# Fitting a nanobody to a Mesorhizobium DUF982 protein

This site on a DUF982 domain-containing protein from Mesorhizobium poses a mixed chemical problem. A helix offers nonpolar surface beside a charged arginine, while the neighboring loop presents backbone hydrogen-bonding groups, a phenylalanine and several acidic side chains. A binder has to cover the greasy parts without stranding the polar ones.

Target sequence: MSQKHRDLDYLIQHYIECRRGKPWPLSVSAAVVAIRTVFRGCLASDYELATLIARAAVSRGQIVDFDLNEPAQAA

Starting nanobody (VHH): QVQLVESGGGSVQAGGSLRLSCAASGSTLSSYAMAWFRQAPGKGREGVAVIGSSTKYRDAVKGRFTISQDNAKNTLYLQMNSLKPEDTAMYYCAALPKVYYGGGFPPPKLFDYWGQGTQVTVSS

Here is the predicted structure of the unmutated complex.
Amino acid sequence: MSQKHRDLDYLIQHYIECRRGKPWPLSVSAAVVAIRTVFRGCLASDYELATLIARAAVSRGQIVDFDLNEPAQAA
Amino acid sequence: QVQLVESGGGSVQAGGSLRLSCAASGSTLSSYAMAWFRQAPGKGREGVAVIGSSTKYRDAVKGRFTISQDNAKNTLYLQMNSLKPEDTAMYYCAALPKVYYGGGFPPPKLFDYWGQGTQVTVSS
Repeated sequence: MSQKHRDLDYLIQHYIECRRGKPWPLSVSAAVVAIRTVFRGCLASDYELATLIARAAVSRGQIVDFDLNEPAQAA
Repeated sequence: QVQLVESGGGSVQAGGSLRLSCAASGSTLSSYAMAWFRQAPGKGREGVAVIGSSTKYRDAVKGRFTISQDNAKNTLYLQMNSLKPEDTAMYYCAALPKVYYGGGFPPPKLFDYWGQGTQVTVSS
């Protein structure tokens, strides 16, 4: 695993932890914006990043609002 | 934990109808957001319908397909009406815990549990 992937994973986990105890669902669109503000070199699409964030949040028992549109259909 | 088995696929003429079933065992469907995905040859797997905290459909099937579940039978359904040749695909049942839906359909990578698929073929 590259240092870049470890840094991104850390930021995602930190973001999710900072929301601990909040009663409303985690907005993936807001989370993507927040992560990109700190992790400026991320090449993943918004949808890919939102998927990583949603997966991490669900594994910690948080409820997620998947409020991004799927990109255009490609094989 | 949950095992999913699809059935009800087959061949039908354009304009026809089919009802897909997804029998669940090992856990209750009410514990999950349940979805139907489809995959046409040479294409990626795409979401068709999801039922959970709310119900969402892919625009291309809206008004023609209906997702539902029968908790007593622990079975998920997809009623497909006014079928078109472009609906031809392998259809999969999938399960995901704890998601609300906003503007988007949850991606396949979020779903932990999948059935084996059932083929739907729509001829013109």

All structures and binding effects here come from a computational model, not from measurement. Numbering is sequential along each chain and follows no antibody scheme. Swaps are always in the binder, and each variant is built on and compared with the best design so far.

At the start, CDR3 supplies most of the interface. Its Pro97, Pro107 and Leu110 rest on the target helix, while Tyr100, Gly102 and Gly104 hydrogen-bond to the target loop's backbone. Salt bridges join binder Asp112 to target Arg55, and binder Arg58 in CDR2 to target Glu70.

## CDR3 across the helix and loop

L110N, in CDR3, is predicted to be harmful. Leu110 sits against target Thr51, Ala54, Arg55 and Phe66, and with asparagine there the model finds no reliable placement for the binder. A polar amide probably suits this largely nonpolar patch poorly.

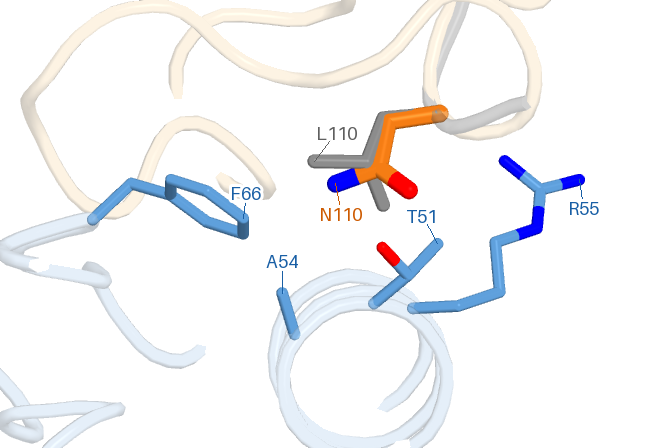
L110N is laid onto the earlier pose beside target Thr51, Ala54, Arg55 and Phe66, with the old side chain gray, the new one orange and target residues blue. Only one of the repeated predictions is pictured each time, with dashes for its possible hydrogen bonds; the text follows the consensus of the predictions, so the two can differ.

The CDR3 variant P97F+Y100V+Y101F+P107Q ranks lower. In the starting design, Pro97 touches target Val58, Tyr100 lies on target Pro25, Ile63 and Asp65, and Pro107 meets target Tyr47, Thr51 and Phe66. Tyr101 only grazes the surface. The new complex is too uncertain to show which swap matters.

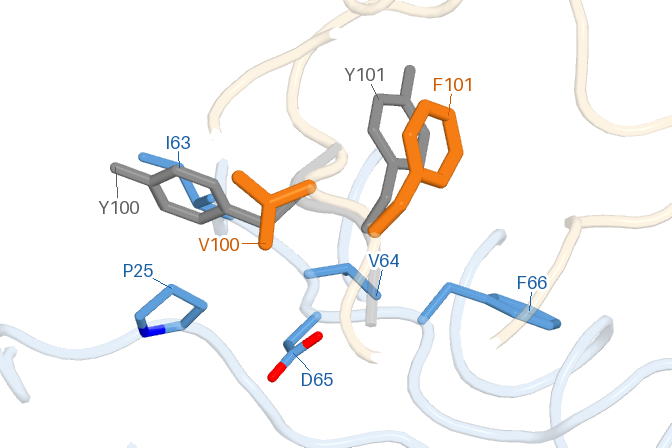
Y100V+Y101F is shown with target Pro25 and Ile63 through Phe66.

F105D, in the middle of CDR3, ranks far higher and becomes the best design so far. The backbone of Phe105 hydrogen-bonds to target Tyr47, whereas that of Asp105 pairs with the backbone of target Phe66, and the binder shifts. Binder Leu96 now reaches target Phe66, and Tyr100 moves from target Pro25 onto Val58 and Gly61. The hydrogen bonds from Tyr100 to target Phe66 and from Gly102 to target Asp65 disappear. Since the aspartate forms no salt bridge, the gain may come from the new seating more than from its charge.

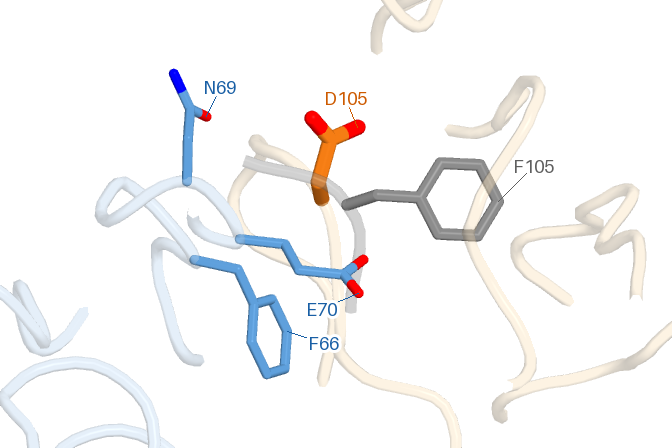
F105D appears beside target Phe66, Asn69 and Glu70.

## The CDR2 edge

For S54G+K56Y, in CDR2, the predicted effect is negative. Binder position 54 has no lasting contact before or after, and position 56 only brushes target Asn69 either way. Elsewhere, the salt bridge from Asp112 to target Arg55 is lost, but the local contacts do not explain the result.

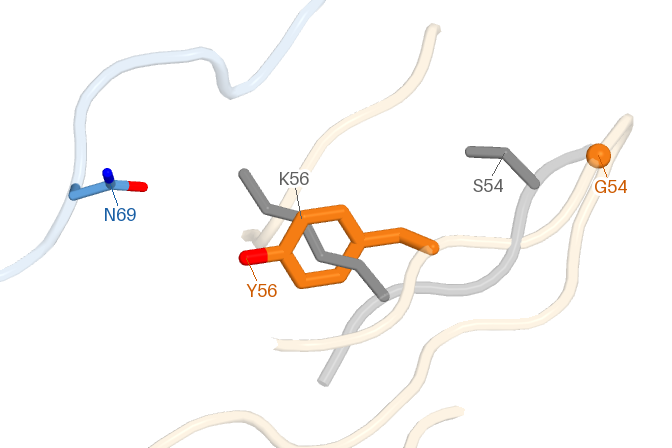
S54G+K56Y is drawn with target Asn69.

## Around target Phe66 and Arg55

Back in CDR3, D105S+P107V is predicted to be very harmful. Asp105 pairs with the backbone of target Phe66, and Pro107 fits against target Tyr47, Thr51 and Phe66. The variant cannot be placed with confidence. Valine is also nonpolar but lacks the ring that restrains proline's backbone, so a change in loop shape is plausible, though the serine may contribute too.

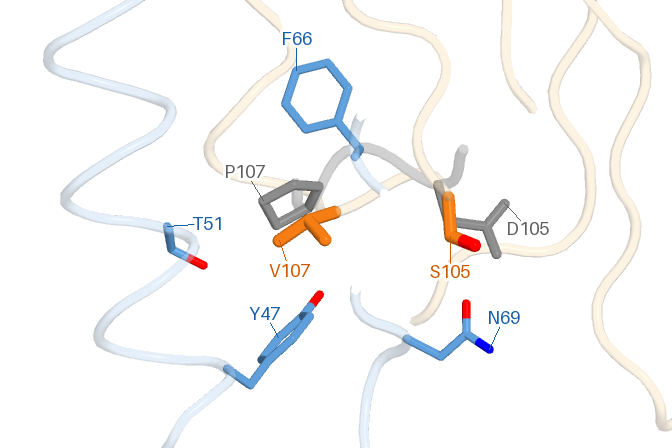
D105S+P107V is overlaid on the earlier pose, near target Tyr47, Thr51, Phe66 and Asn69.

L96N+Y100H+G104N+P107G ranks far lower. It replaces the CDR3 side chains that cover target Phe66 (Leu96 and Pro107) and target Val58 and Gly61 (Tyr100), along with a glycine that skims the target loop. No dependable complex emerges. Lost nonpolar surface and altered loop flexibility are both reasonable explanations.

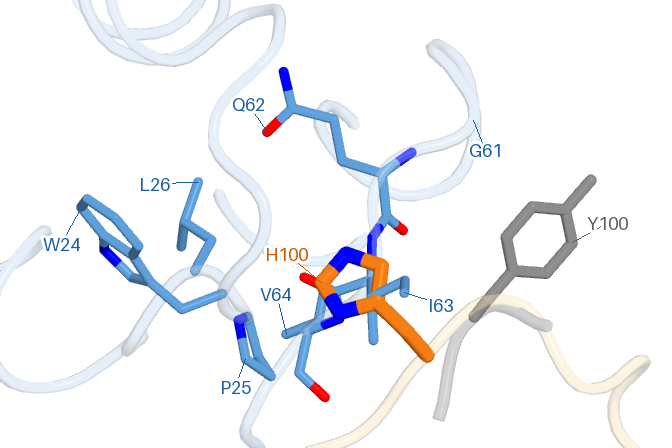
Y100H is superimposed on the earlier pose, among target Trp24 through Leu26 and Gly61 through Val64.

D105E+L110I is predicted to be helpful, and both swaps are carried forward. Glu105 keeps the backbone pairing with target Phe66 and adds a hydrogen bond to target Asn69, perhaps through its longer reach. Ile110 gives up leucine's contact with target Val58 but stays on Ala54, Arg55 and Phe66, and its backbone gains a hydrogen bond to that arginine. Either swap could account for the improvement.

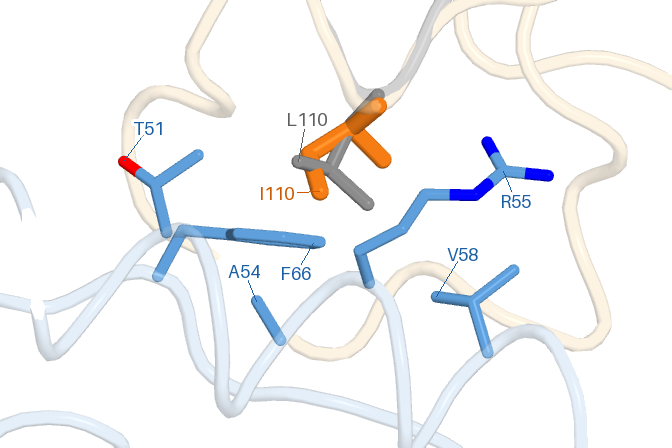
L110I is shown against target Thr51, Ala54, Arg55, Val58 and Phe66.

## CDR3 near target Val58 and Val64

The predicted effect of Y100L+D112S is negative. Leu100 retains the contact with target Gly61 and the backbone bond to target Val64 but no longer covers target Val58, and Ser112 cannot replace the salt bridge to target Arg55. The hydrogen bonds just gained by Glu105 and Ile110 also go. Target Glu70 picks up a salt bridge from binder Arg58 and a backbone hydrogen bond from binder Gly47, but also comes close to the like charge of binder Glu46. The losses appear to outweigh the gains.

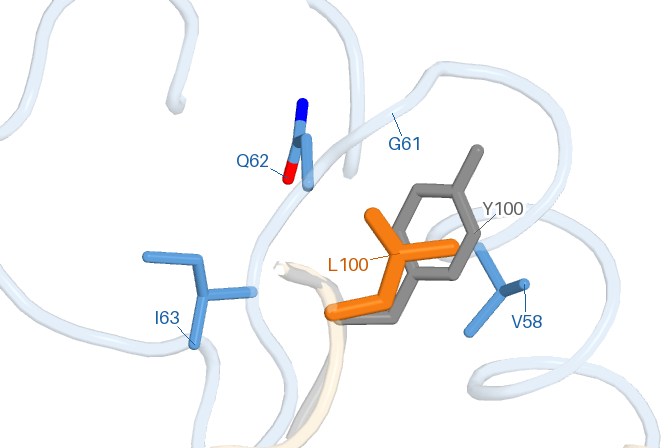
Y100L is drawn with target Val58, Gly61, Gln62 and Ile63.

G102P+D112H ranks far lower. Gly102 pairs with the backbone of target Val64 and Asp112 with the charge of target Arg55, while the variant has no trustworthy pose. Proline lacks a backbone NH and restricts the turn, and histidine removes the negative charge, so either could be responsible.

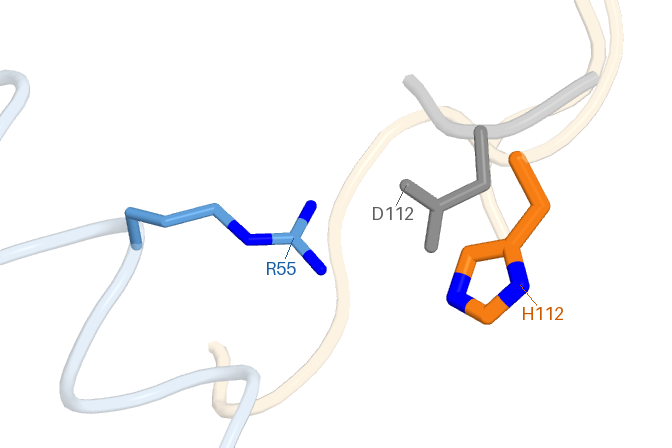
D112H is laid onto the earlier pose next to target Arg55.

With G102S+P107S, the predicted effect is strongly negative. The swaps alter both the glycine bonded to target Val64 and the proline seated on target Tyr47, Thr51 and Phe66, and the binder's position becomes uncertain. Serine has neither glycine's freedom nor proline's rigid nonpolar ring, which may leave CDR3 unable to hold its shape.

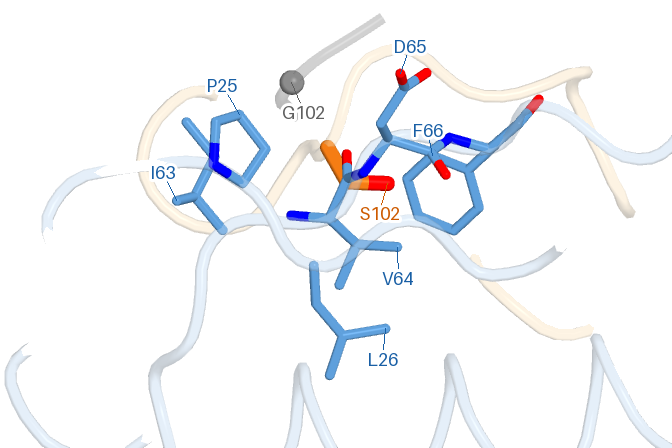
G102S is overlaid on the earlier pose with target Pro25, Leu26 and Ile63 through Phe66.

Y100K on its own is predicted to be harmful. Lysine preserves the backbone bond to target Val64 and still leans on target Val58, but loses the contact with target Gly61. A flat aromatic ring probably covers the exposed backbone of a glycine better than a flexible, charged chain does.

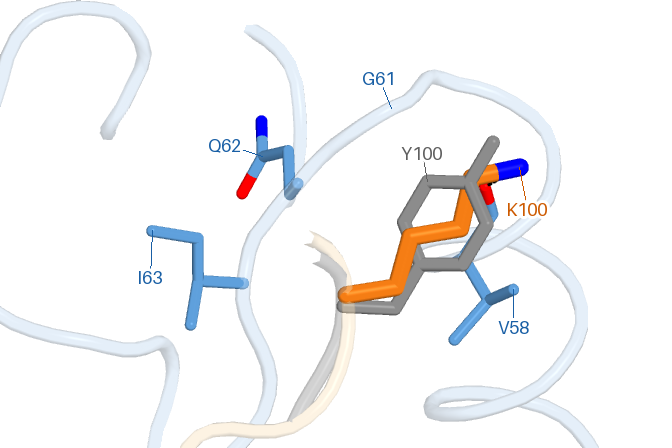
Y100K appears with target Val58, Gly61, Gln62 and Ile63.

The neighboring swap V99I is predicted to be harmless, ranking about the same, and is not kept. Both side chains make only glancing contact with target Ile63, so the extra carbon seems to have little to cover.

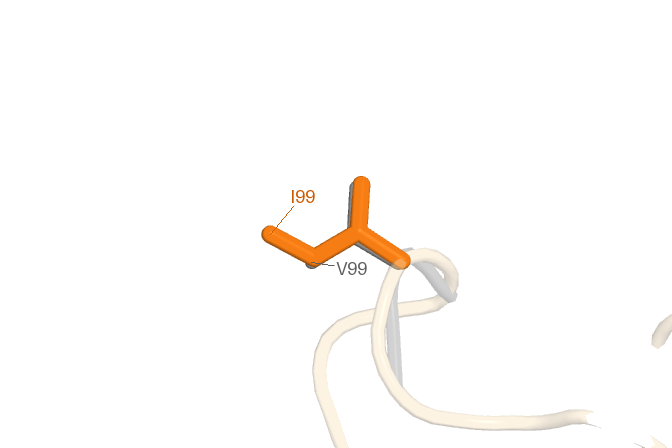
V99I is shown with no target residue near enough to draw.

## CDR3 along target Ile63 to Asn69

V99K+E105F ranks higher and becomes the best design so far. Lys99, like valine, hardly meets target Ile63. Phe105 keeps the backbone bond to target Phe66 and drops the hydrogen bond to target Asn69. In the binder framework, Gly44 and Glu46 gain hydrogen bonds to target Gln73, although Glu46 also approaches the like charge of target Glu70. Position 105 is back to its starting residue, which suggests that its backbone pairing does not need an acidic side chain in this setting.

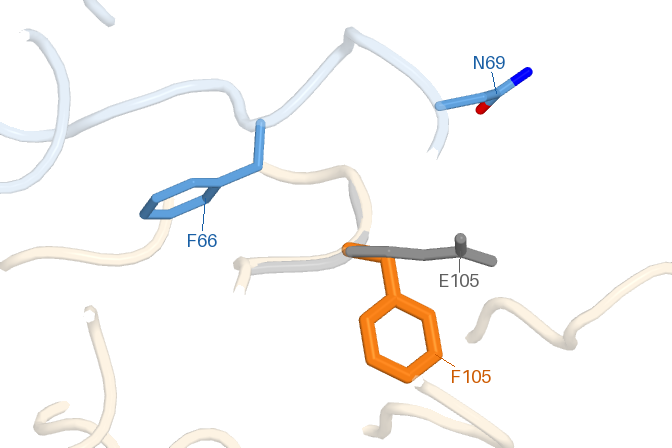
E105F is drawn beside target Phe66 and Asn69.

Y100T+Y101F+G103Y+K109N is predicted to be very harmful. Thr100 and Phe101 keep their predecessors' contacts, and Tyr103 even adds contacts with target Asp65 and Asp67. Asn109 retains a backbone hydrogen bond to target Arg55 but leaves target Thr51. These modest changes do not explain so large a drop.

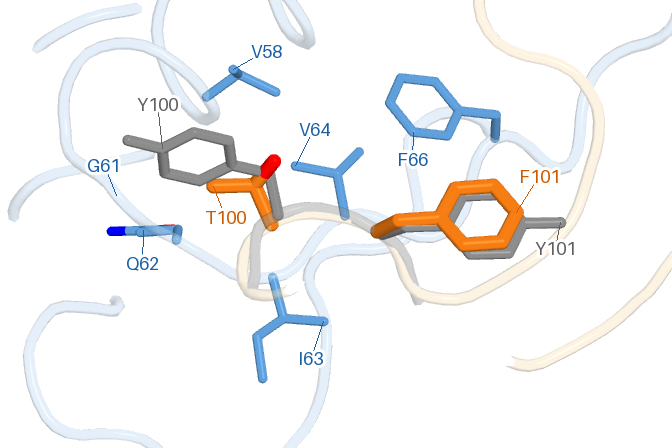
Y100T+Y101F is shown with target Val58, Gly61 through Val64, and Phe66.

G103K leaves the ranking about unchanged, so glycine stays. Lysine maintains the backbone pairing with target Phe66, rests against target Asp65 and hydrogen-bonds to it through the main chain. The position evidently has room for a side chain, but the added contacts bring no clear predicted benefit.

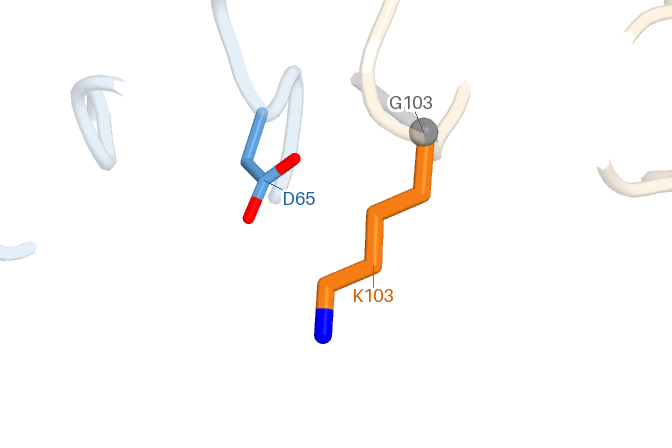
G103K appears next to target Asp65.

## The helix face and the adjoining CDR3 turn

G104T+P107T ranks far lower. Gly104 lightly touches target Asp65 and Phe66, and Pro107 sits on target Tyr47, Thr51 and Phe66. With the threonines, the model settles on no convincing arrangement. Their branched side chains may distort the turn, though the two effects cannot be separated.

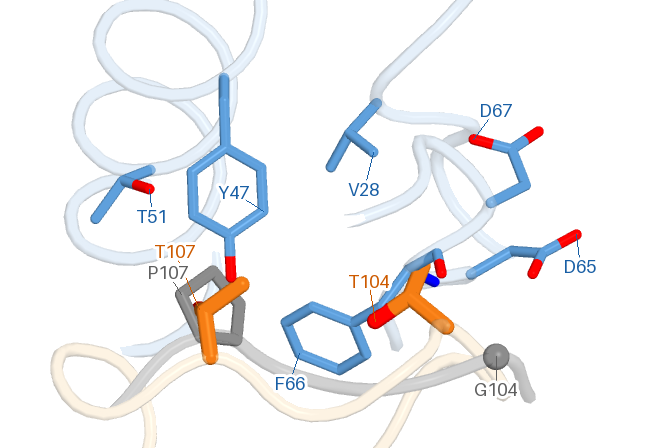
G104T+P107T is superimposed on the earlier pose, with target Val28, Tyr47, Thr51 and Asp65 through Asp67.

For P97D+P108K+K109L+I110V the predicted effect is positive, and all four swaps are kept. Asp97 and Lys108 make no lasting target contact, and the prolines they replace make little or none. Leu109 lies on target Arg55 as well as Thr51, and Val110 still covers target Ala54, Arg55 and Phe66. Target Arg55 loses its hydrogen bonds to the binder backbone at 109 and 110 and its salt bridge with Asp112, while binder Glu46 no longer crowds target Glu70. Better nonpolar coverage and less repulsion may compensate, but no single swap can be credited.

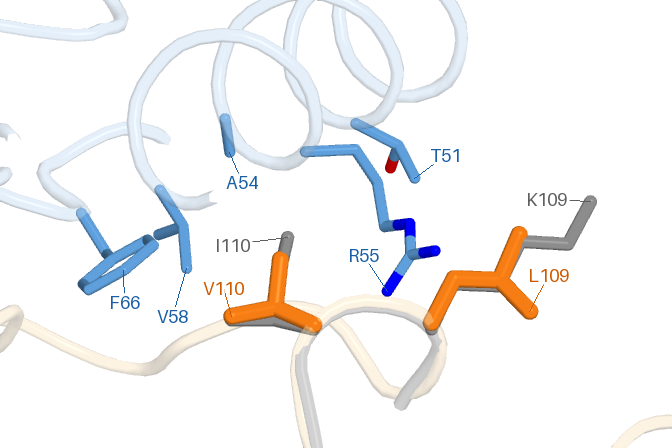
K109L+I110V is shown against target Thr51, Ala54, Arg55, Val58 and Phe66.

G103K+F105L is predicted to be very harmful. Both positions lose their backbone bonds to target Phe66, and the binder adopts a different pose in which Lys103 has no steady partner and Leu105 just grazes target Leu52. Because G103K alone is harmless in an earlier design, suspicion falls on F105L or on the combination in this background.

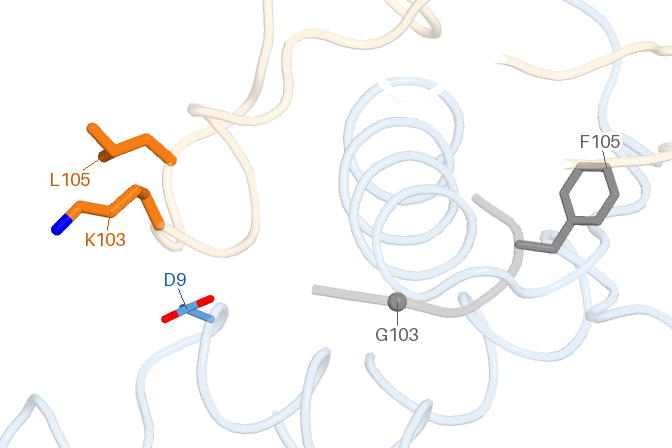
G103K+F105L is shown near target Asp9, with the old binder laid onto the new pose.

## The interface as a whole

The best design overall is the one produced by P97D+P108K+K109L+I110V. It ranks far higher than the start, and its interface is predicted with confidence. Its net differences from the starting nanobody are P97D+V99K+P108K+K109L+L110V.

Final sequence: QVQLVESGGGSVQAGGSLRLSCAASGSTLSSYAMAWFRQAPGKGREGVAVIGSSTKYRDAVKGRFTISQDNAKNTLYLQMNSLKPEDTAMYYCAALDKKYYGGGFPPKLVFDYWGQGTQVTVSS

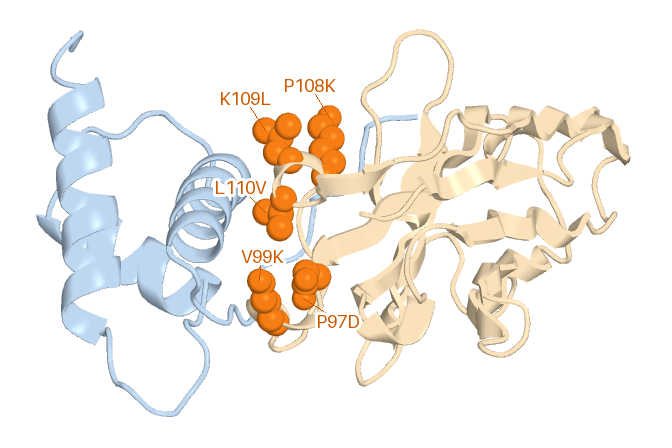
The whole final complex shows the target in pale blue and the binder in pale orange, with side chains that differ from the start as orange spheres.

The predictions favor a CDR3 that surrounds target Phe66 with nonpolar and aromatic side chains, here Leu96, Tyr101, Pro106, Pro107 and Val110, and extends that cover over the helix with Leu109. Position 110 accommodates leucine, isoleucine or valine, while asparagine is disfavored. Tyrosine is preferred at 100, over target Val58 and Gly61. Every variant that replaces Tyr100 or Pro107 ranks lower, although only Y100K tests either position alone.

Along the target loop, the favored contacts run backbone to backbone, from binder Tyr100 and Gly102 to target Val64 and from binder Gly103 and Phe105 to target Phe66. Glycine is the safest choice at 102 and 104, on the evidence of combined swaps. Aspartate, glutamate and phenylalanine at 105 each appear in an improved design, so the backbone's placement seems to count for more than one type of side chain.

Polar contacts complete the rim, where binder Arg58 and Gly47 meet target Glu70, and binder Lys43, Gly44 and Glu46 meet target Gln73 and Ala74. Charged residues are tolerated at binder positions 97, 99 and 108, and the best design does without the salt bridge to target Arg55. The predictions favor keeping polar swaps away from the nonpolar core and avoiding changes that pull the CDR3 backbone off target Val64 and Phe66.